A binder for this site on a bacterial four-helix bundle protein faced a mixed surface: aromatic and aliphatic side chains bordered by charged ones. Covering nonpolar groups is generally favorable, whereas taking water away from polar groups is costly unless they find new partners.

Target sequence: MATVERFEDLEIWKLARELVNMIYEVTSDNKFAKDYGLKDQIRRSSVSIMNNIAEGFESRTVKRFINYLGQAKASCGETRSVCYVALDCNYIDQEKFKKLYTLSTKISGKIKRFIDYLENYDSNDRIKEAMVEYKSC

Starting minibinder, 79 residues: SDNERRIAALEKEDNELRAAFVANFKYKDSLVDQLKAAPGDDGRRAELLKMITATKQKIVDLINEMLAVKDAIHEARAQ

Structure prediction before any mutation:
Amino acid sequence: MATVERFEDLEIWKLARELVNMIYEVTSDNKFAKDYGLKDQIRRSSVSIMNNIAEGFESRTVKRFINYLGQAKASCGETRSVCYVALDCNYIDQEKFKKLYTLSTKISGKIKRFIDYLENYDSNDRIKEAMVEYKSC
Amino acid sequence: SDNERRIAALEKEDNELRAAFVANFKYKDSLVDQLKAAPGDDGRRAELLKMITATKQKIVDLINEMLAVKDAIHEARAQ
């Protein structure tokens, strides 16, 4: 048994995995599956969300973590942008588009909030705050 | 109001979680440095790996809690 201290336990990674599963489901539909270029593009951008979250968590420094999370957020945007192309080409209906849009936006928002936490950690103000809190205890 | 008191309590919890995250992230980094400084000491290295593993789990829990608290604050402010 390992209750493992892993990126797999991160909620934002689990959400990204859910998005990837939905992307693979919709890109396996008849019309979308035949557009090999667009299918490949959106699959890679969505998988990049998962991978960048994982690489960020395993990084040594907060600055690298922030950089990976920024890349994950950019991949959320790329995935969402391609979803519009898929909608306009009638590869996905409005219901599927809304689900993908909502989930990708949720992931992007959580990543942004996490970046904000990490940026405060990496600043001189963060170091000063930690020292004040320690002394007042 | 009740909603204002709830937001204040959530913001206090958020600050506590941030402090715990900072402390645990720094602690993990120090343990990794100690691991790099102990080549060939199998007993020490095994102990450090256990401590790093436990600290990483704490960090995961803190990240999930911080994001949940932020969601709760966002929802409360929308009311």
């Amino acid at each position: 048994m390992a209750t493992v201290e892993r990126f797999e336990d991160l909620e934002i990674w689990k959400l990204a995995r859910e998005l990837v599963n939905m992307i693979y489901e919709v890109t396996s539909d008849n019309k979308f599956a035949k557009d090999y270029g667009l299918k490949d593009q959106i699959r890679r951008s969505s998988v990049s969300i998962m991978n960048n979250i994982a690489e960020g968590f395993e990084s040594r420094t907060v600055k690298r973590f922030i950089n990976y999370l920024g890349q994950a957020k950019a991949s959320c945007g790329e995935t969402r942008s391609v979803c519009y192309v898929a909608l306009d080409c009638n590869y996905i209906d409005q219901e599927k588009f809304k689900k993908l849009y909502t989930l990708s936006t949720k992931i992007s928002g959580k990543i942004k909030r996490f970046i904000d936490y990490l940026e405060n950690y990496d600043s001189n103000d963060r170091i000063k705050e930690a020292m004040v809190e320690y002394k007042s205890c | 109001s009740d909603n204002e008191r709830r937001i204040a309590a959530l913001e206090k919890e958020d600050n506590e979680l941030r402090a715990a995250f900072v402390a645990n992230f720094k602690y993990k980094d120090s343990l990794v440095d100690q691991l790099k400084a102990a080549p060939g000491d199998d007993g020490r290295r095994a102990e450090l790996l256990k401590m790093i593993t436990a600290t990483k789990q704490k960090i995961v829990d803190l990240i999930n809690e911080m994001l949940a608290v932020k969601d709760a604050i966002h929802e409360a402010r929308a009311q």

All structures and effects described here were predicted by a model, and none was tested by experiment.

In the starting model, the binder's first helix lay against target F65, F114, Y117 and L118 and reached the loop carrying R60. Its second helix crossed target L10, F57 and F114. Each design was built from, and compared with, the best one so far, called the incumbent.

## Design 1: K26I+N64F

Binder K26, on helix 1, only grazed target Y121, while N64, on helix 2, hydrogen-bonded to the backbone of target D9 and E11. Predicted binding was weaker with the pair replaced, and no reliable pose emerged. Phenylalanine cannot make asparagine's side-chain hydrogen bonds, a plausible cause, although neither substitution was tried alone.

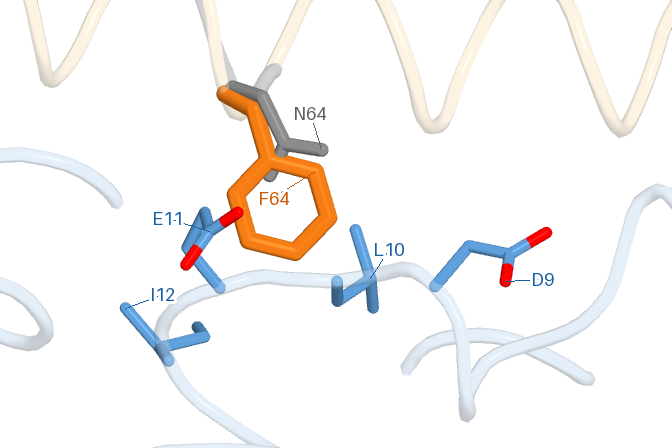
N64F, laid onto the earlier design's pose, with the old side chain gray, the new one orange, and target D9, L10, E11 and I12 blue. The close-ups each come from a single predicted structure, whose polar contacts are dashed; the text follows the consensus of the predictions, so the two can differ.

## Design 2: V32E+Q57L

On helix 1, V32 rested against target R60; on helix 2, Q57 scarcely reached target D9. Together, the substitutions left predicted binding about the same. E32 formed a salt bridge with target R60 and L57 met target R6, but neither was kept. Binder D29 and D33 already paired with R60, so another acid may have added little.

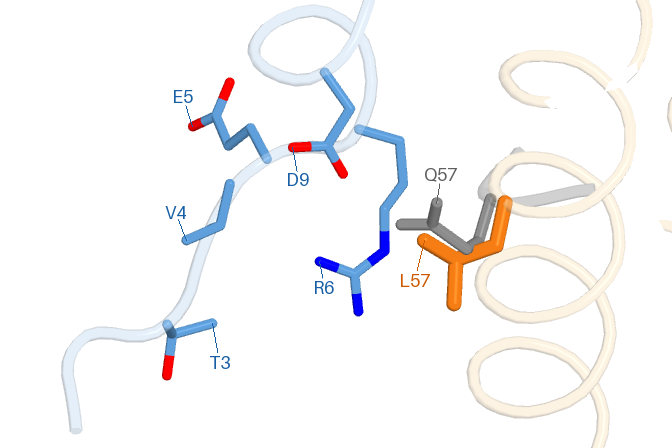
Q57L beside target V4, R6 and D9.

## Design 3: D71A

Binder D71, late in helix 2, formed salt bridges with target K110 and R113. Trimming it to alanine made no appreciable difference to predicted binding, and the incumbent stayed. A71 had no lasting target contact, though binder R18 now touched target Y121. The lost bridges may have been worth little, as is common where water competes for charges.

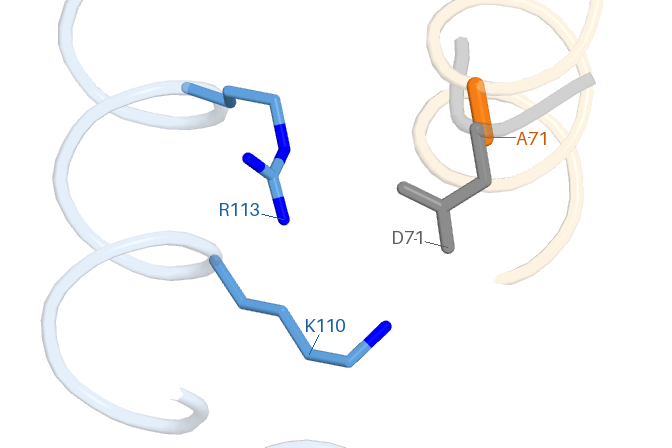
D71A with target K110 and R113.

## Design 4: R18D

This substitution reversed the charge of a helix 1 residue that lay against target Y117. It was predicted to weaken binding. The binder could not be placed with confidence, but short, charged aspartate was probably a poor replacement for arginine's long carbon stem beside an aromatic ring.

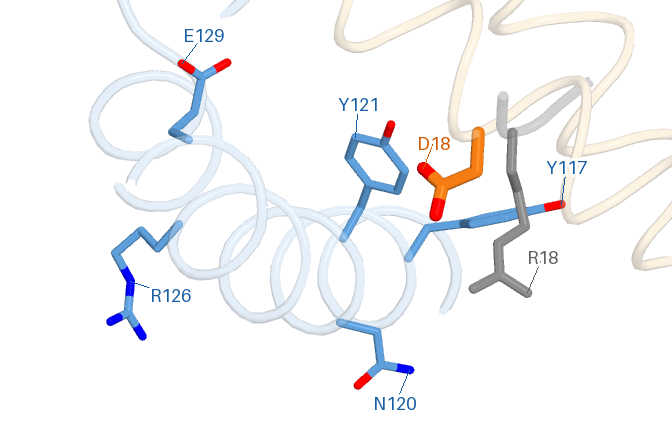
R18D near target Y117, Y121, R126 and E129.

## Design 5: D71W

Tryptophan replaced the helix 2 aspartate that paired with target K110 and R113. The modelled interface deteriorated, leaving no dependable pose to inspect. Since alanine had removed the same charge harmlessly, the large ring was the likelier problem.

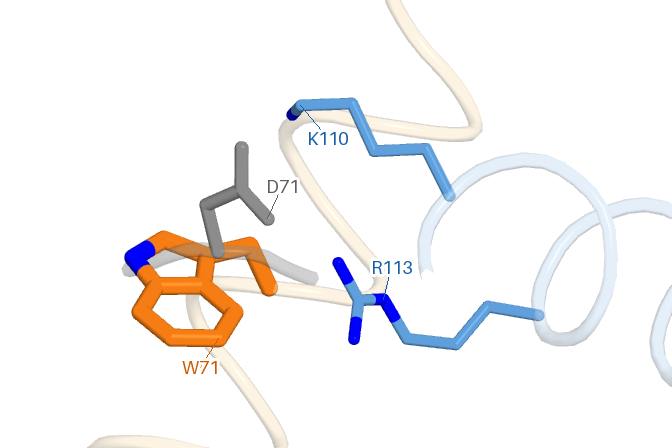
D71W with target K110 and R113.

## Design 6: D14A

Binder D14, on helix 1, both touched and hydrogen-bonded to target Y117. With alanine there, predicted binding was much stronger, and this design became the incumbent.

The pose shifted, and A14 sat against target Y117 with a backbone hydrogen bond. Binder F21 gained contact with target V62 and D29 gained a backbone hydrogen bond to target R60, while V22 left target Y121. Aspartate's hydrogen bond probably had not repaid the cost of holding a charge against the ring, and the smaller residue may have let the helix settle.

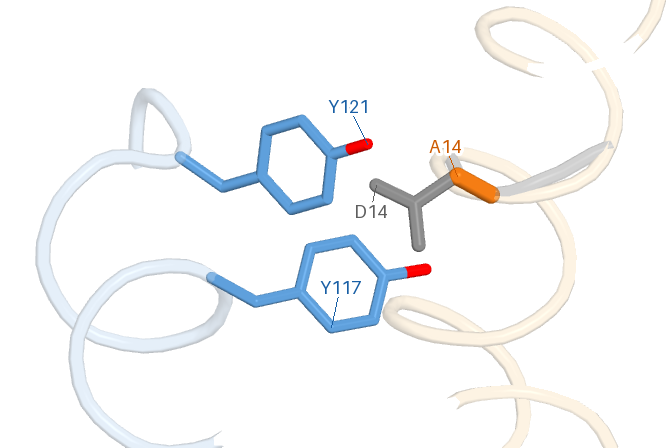
D14A near target Y117 and Y121, with the old binder laid onto the new pose.

## Design 7: M66Y

On helix 2, M66 nestled against target F114 and Y117. Tyrosine made the modelled interface deteriorate sharply. Y66 kept those neighbors, but binder A14 lost its contact and hydrogen bond with target Y117. Accommodating a hydroxyl-tipped ring at this largely nonpolar spot may have disturbed the adjacent helix.

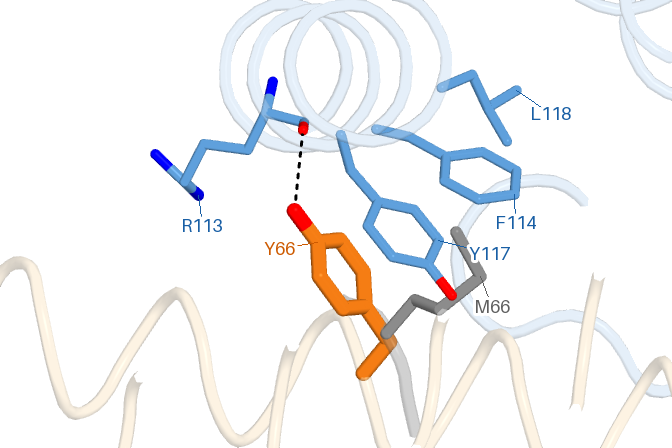
M66Y among target R113, F114, Y117 and L118.

## Design 8: I59E

Binder I59, midway along helix 2, leaned on target F57. Glutamate was predicted to weaken binding greatly. E59 still touched that ring, but the pose moved, separating binder F21 from target V62 and breaking the hydrogen bond from binder K28 to the backbone of target S59. Partly burying an unpaired charge was the likely cost.

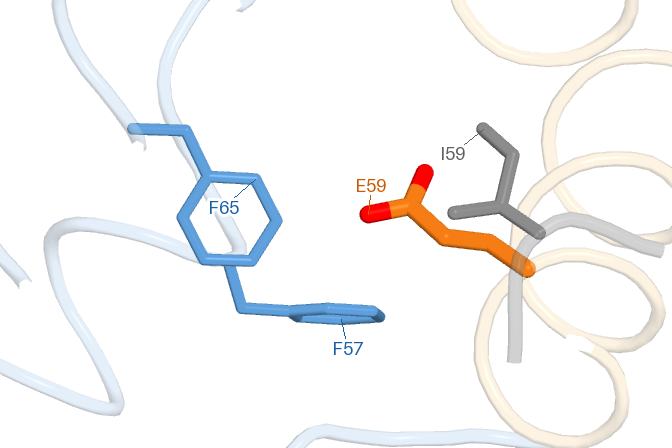
I59E beside target F57 and F65.

## Design 9: K36Q

K36, on helix 1, held its positive charge close to target R60. Predicted binding was essentially unchanged with glutamine, so lysine stayed. Q36 only brushed the arginine. The repulsion it relieved was presumably mild, perhaps offset by the binder's nearby aspartates.

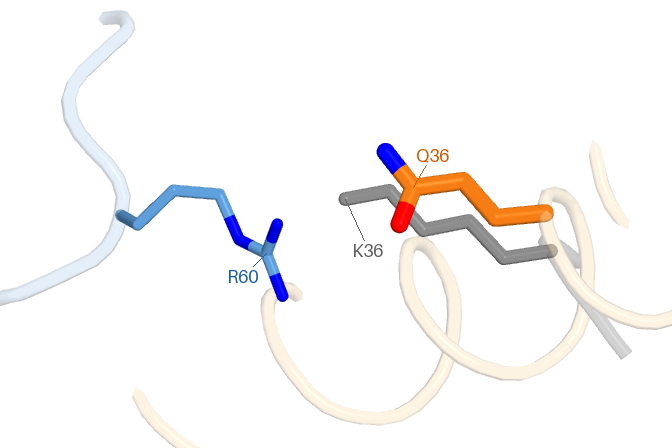
K36Q next to target R60.

## Design 10: R18Q

In the incumbent, R18 stretched from helix 1 across target Y117, L118 and Y121. Glutamine gave weaker predicted binding. Q18 hydrogen-bonded to the backbone of target Y117 and still touched the tyrosines, but no longer reached L118. The polar bond apparently did not make up for the reduced nonpolar cover.

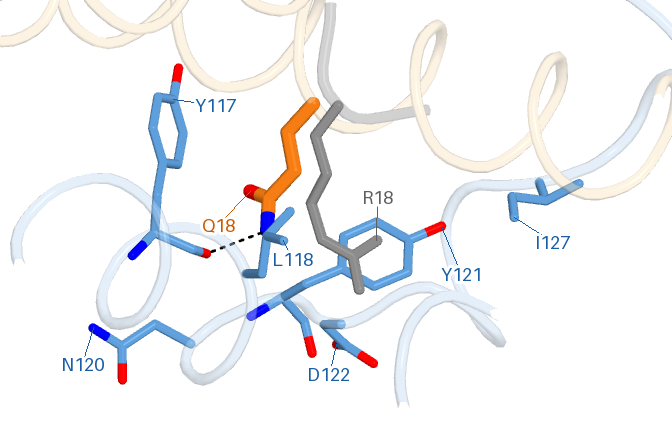
R18Q with target Y117, L118 and Y121.

## Design 11: T53D+K70S

Both positions lay on helix 2, where T53 skimmed target R6 and K70 rested on target Y117. The modelled interface improved, and both substitutions were carried forward. D53 formed a salt bridge with target R6, S70 remained against Y117, and binder H74 reached target R113, although F21 lost target F114. The new charge pair could have helped, as could removing a lysine near target R113; their contributions were not separated.

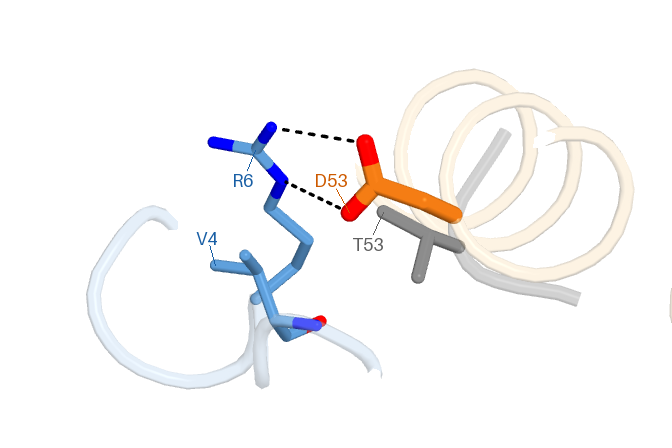
T53D beside target V4 and R6.

## Design 12: F21H+I63Q

Binder F21, on helix 1, contacted target V62, F65 and L118, while I63, on helix 2, contacted target L10, F57, F65 and F114. Predicted binding was far weaker after the double substitution, with no trustworthy pose. Putting polar groups into the hydrophobic center was the probable cause, though the blame could not be divided between them.

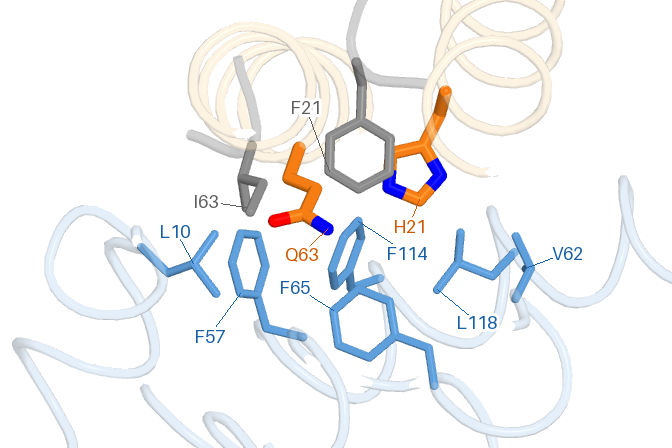
F21H+I63Q among target L10, F57, V62, F65, F114 and L118.

## Design 13: M66F

Phenylalanine replaced the helix 2 methionine lying against target F114 and Y117. It was predicted to strengthen binding and joined the incumbent. F66 kept those partners, binder F21 regained target F114, and R18 hydrogen-bonded to the backbone of target Y117. A plain ring seemed to suit these aromatic neighbors, implicating the hydroxyl in tyrosine's earlier result, although the two were tried on different incumbents.

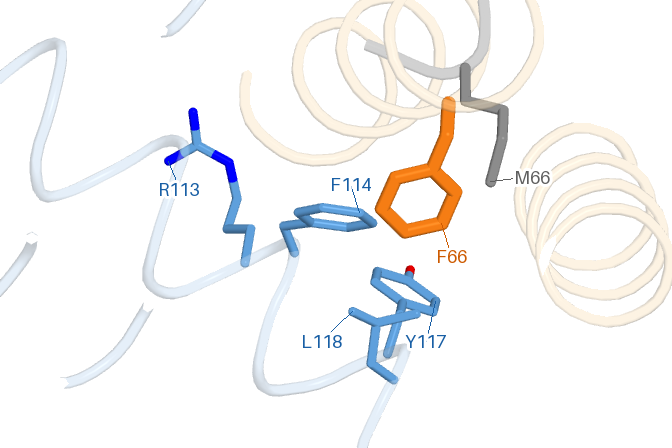
M66F among target R113, F114, Y117 and L118.

## Design 14: R18I

By now R18, on helix 1, touched target Y117 and bonded to its backbone. Isoleucine improved the modelled interface and was retained. I18 gave up the hydrogen bond but contacted target F114, Y117, L118 and Y121. Elsewhere, binder N15 reached target Y117 and L67 lost target F114. Taken with aspartate and glutamine, this suggested that the position rewarded nonpolar surface, which arginine's stem had only partly supplied.

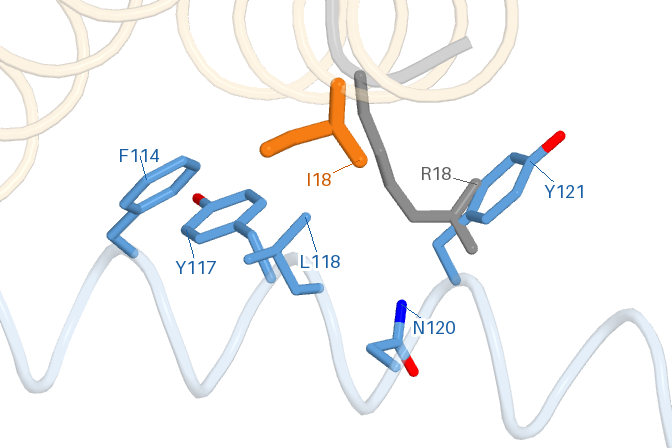
R18I with target F114, Y117, L118 and Y121.

## Design 15: V22E

Binder V22, on helix 1, touched target V62 and Y121. Glutamate left predicted binding roughly level and was not adopted. E22 kept those contacts while approaching the like charge of target D122. Unlike position 59, this one may have been exposed enough for a carboxylate to stay hydrated.

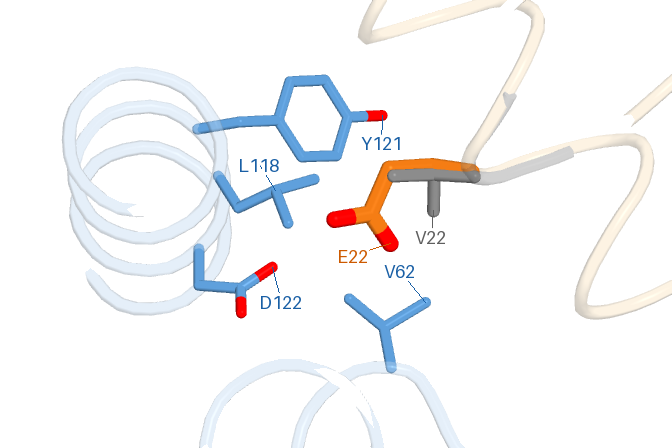
V22E near target V62, L118, Y121 and D122.

## Design 16: F21L

The ring of F21, on helix 1, lay among target V62, F65, F114 and L118. With leucine, predicted binding held about steady, and the incumbent stood. L21 retained only target F114, while binder N64 picked up contact with target E11, and L67 with target F114. Those gains may have compensated, but the contacts did not clearly explain the tolerance.

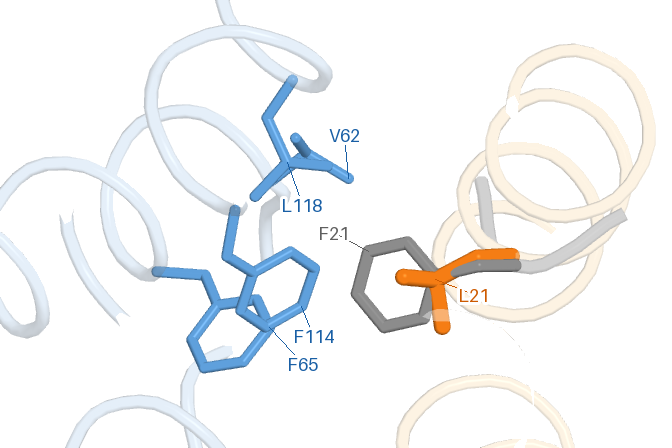
F21L among target V62, F65, F114 and L118.

## What the predictions favored

The best design overall was design 14, carrying D14A+R18I+T53D+M66F+K70S, with far stronger predicted binding than the start.

Its sequence: SDNERRIAALEKEANELIAAFVANFKYKDSLVDQLKAAPGDDGRRAELLKMIDATKQKIVDLINEFLAVSDAIHEARAQ

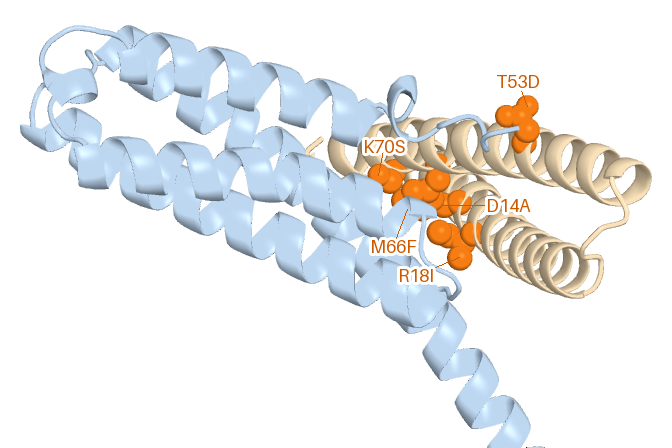
The whole final complex, with the target pale blue, the binder pale orange, and side chains that differ from the start as orange spheres.

The predictions favored a nonpolar face spanning both binder helices. Around target F114 and Y117, that meant small alanine at 14, aliphatic isoleucine at 18 and phenylalanine at 66. Binder F21, F25, I59, V60 and I63 covered the adjoining patch of target L10, F57, V62 and F65, with leucine acceptable at 21.

Polar residues lined the rim: binder D53 paired with target R6, K56 with target E58, and D29 and D33 with target R60, while N64 bonded to the target backbone. D53 was favored together with serine at 70, but charge changes at 22, 32, 36 and, with alanine, 71 made little difference.

The models argued against acids at binder positions 14, 18 and 59, glutamine at 18, tyrosine at 66 and tryptophan at 71, as well as the pairs F21H+I63Q and K26I+N64F. Over this target's aromatic center, they preferred a well-fitted nonpolar side chain even to one that made a hydrogen bond.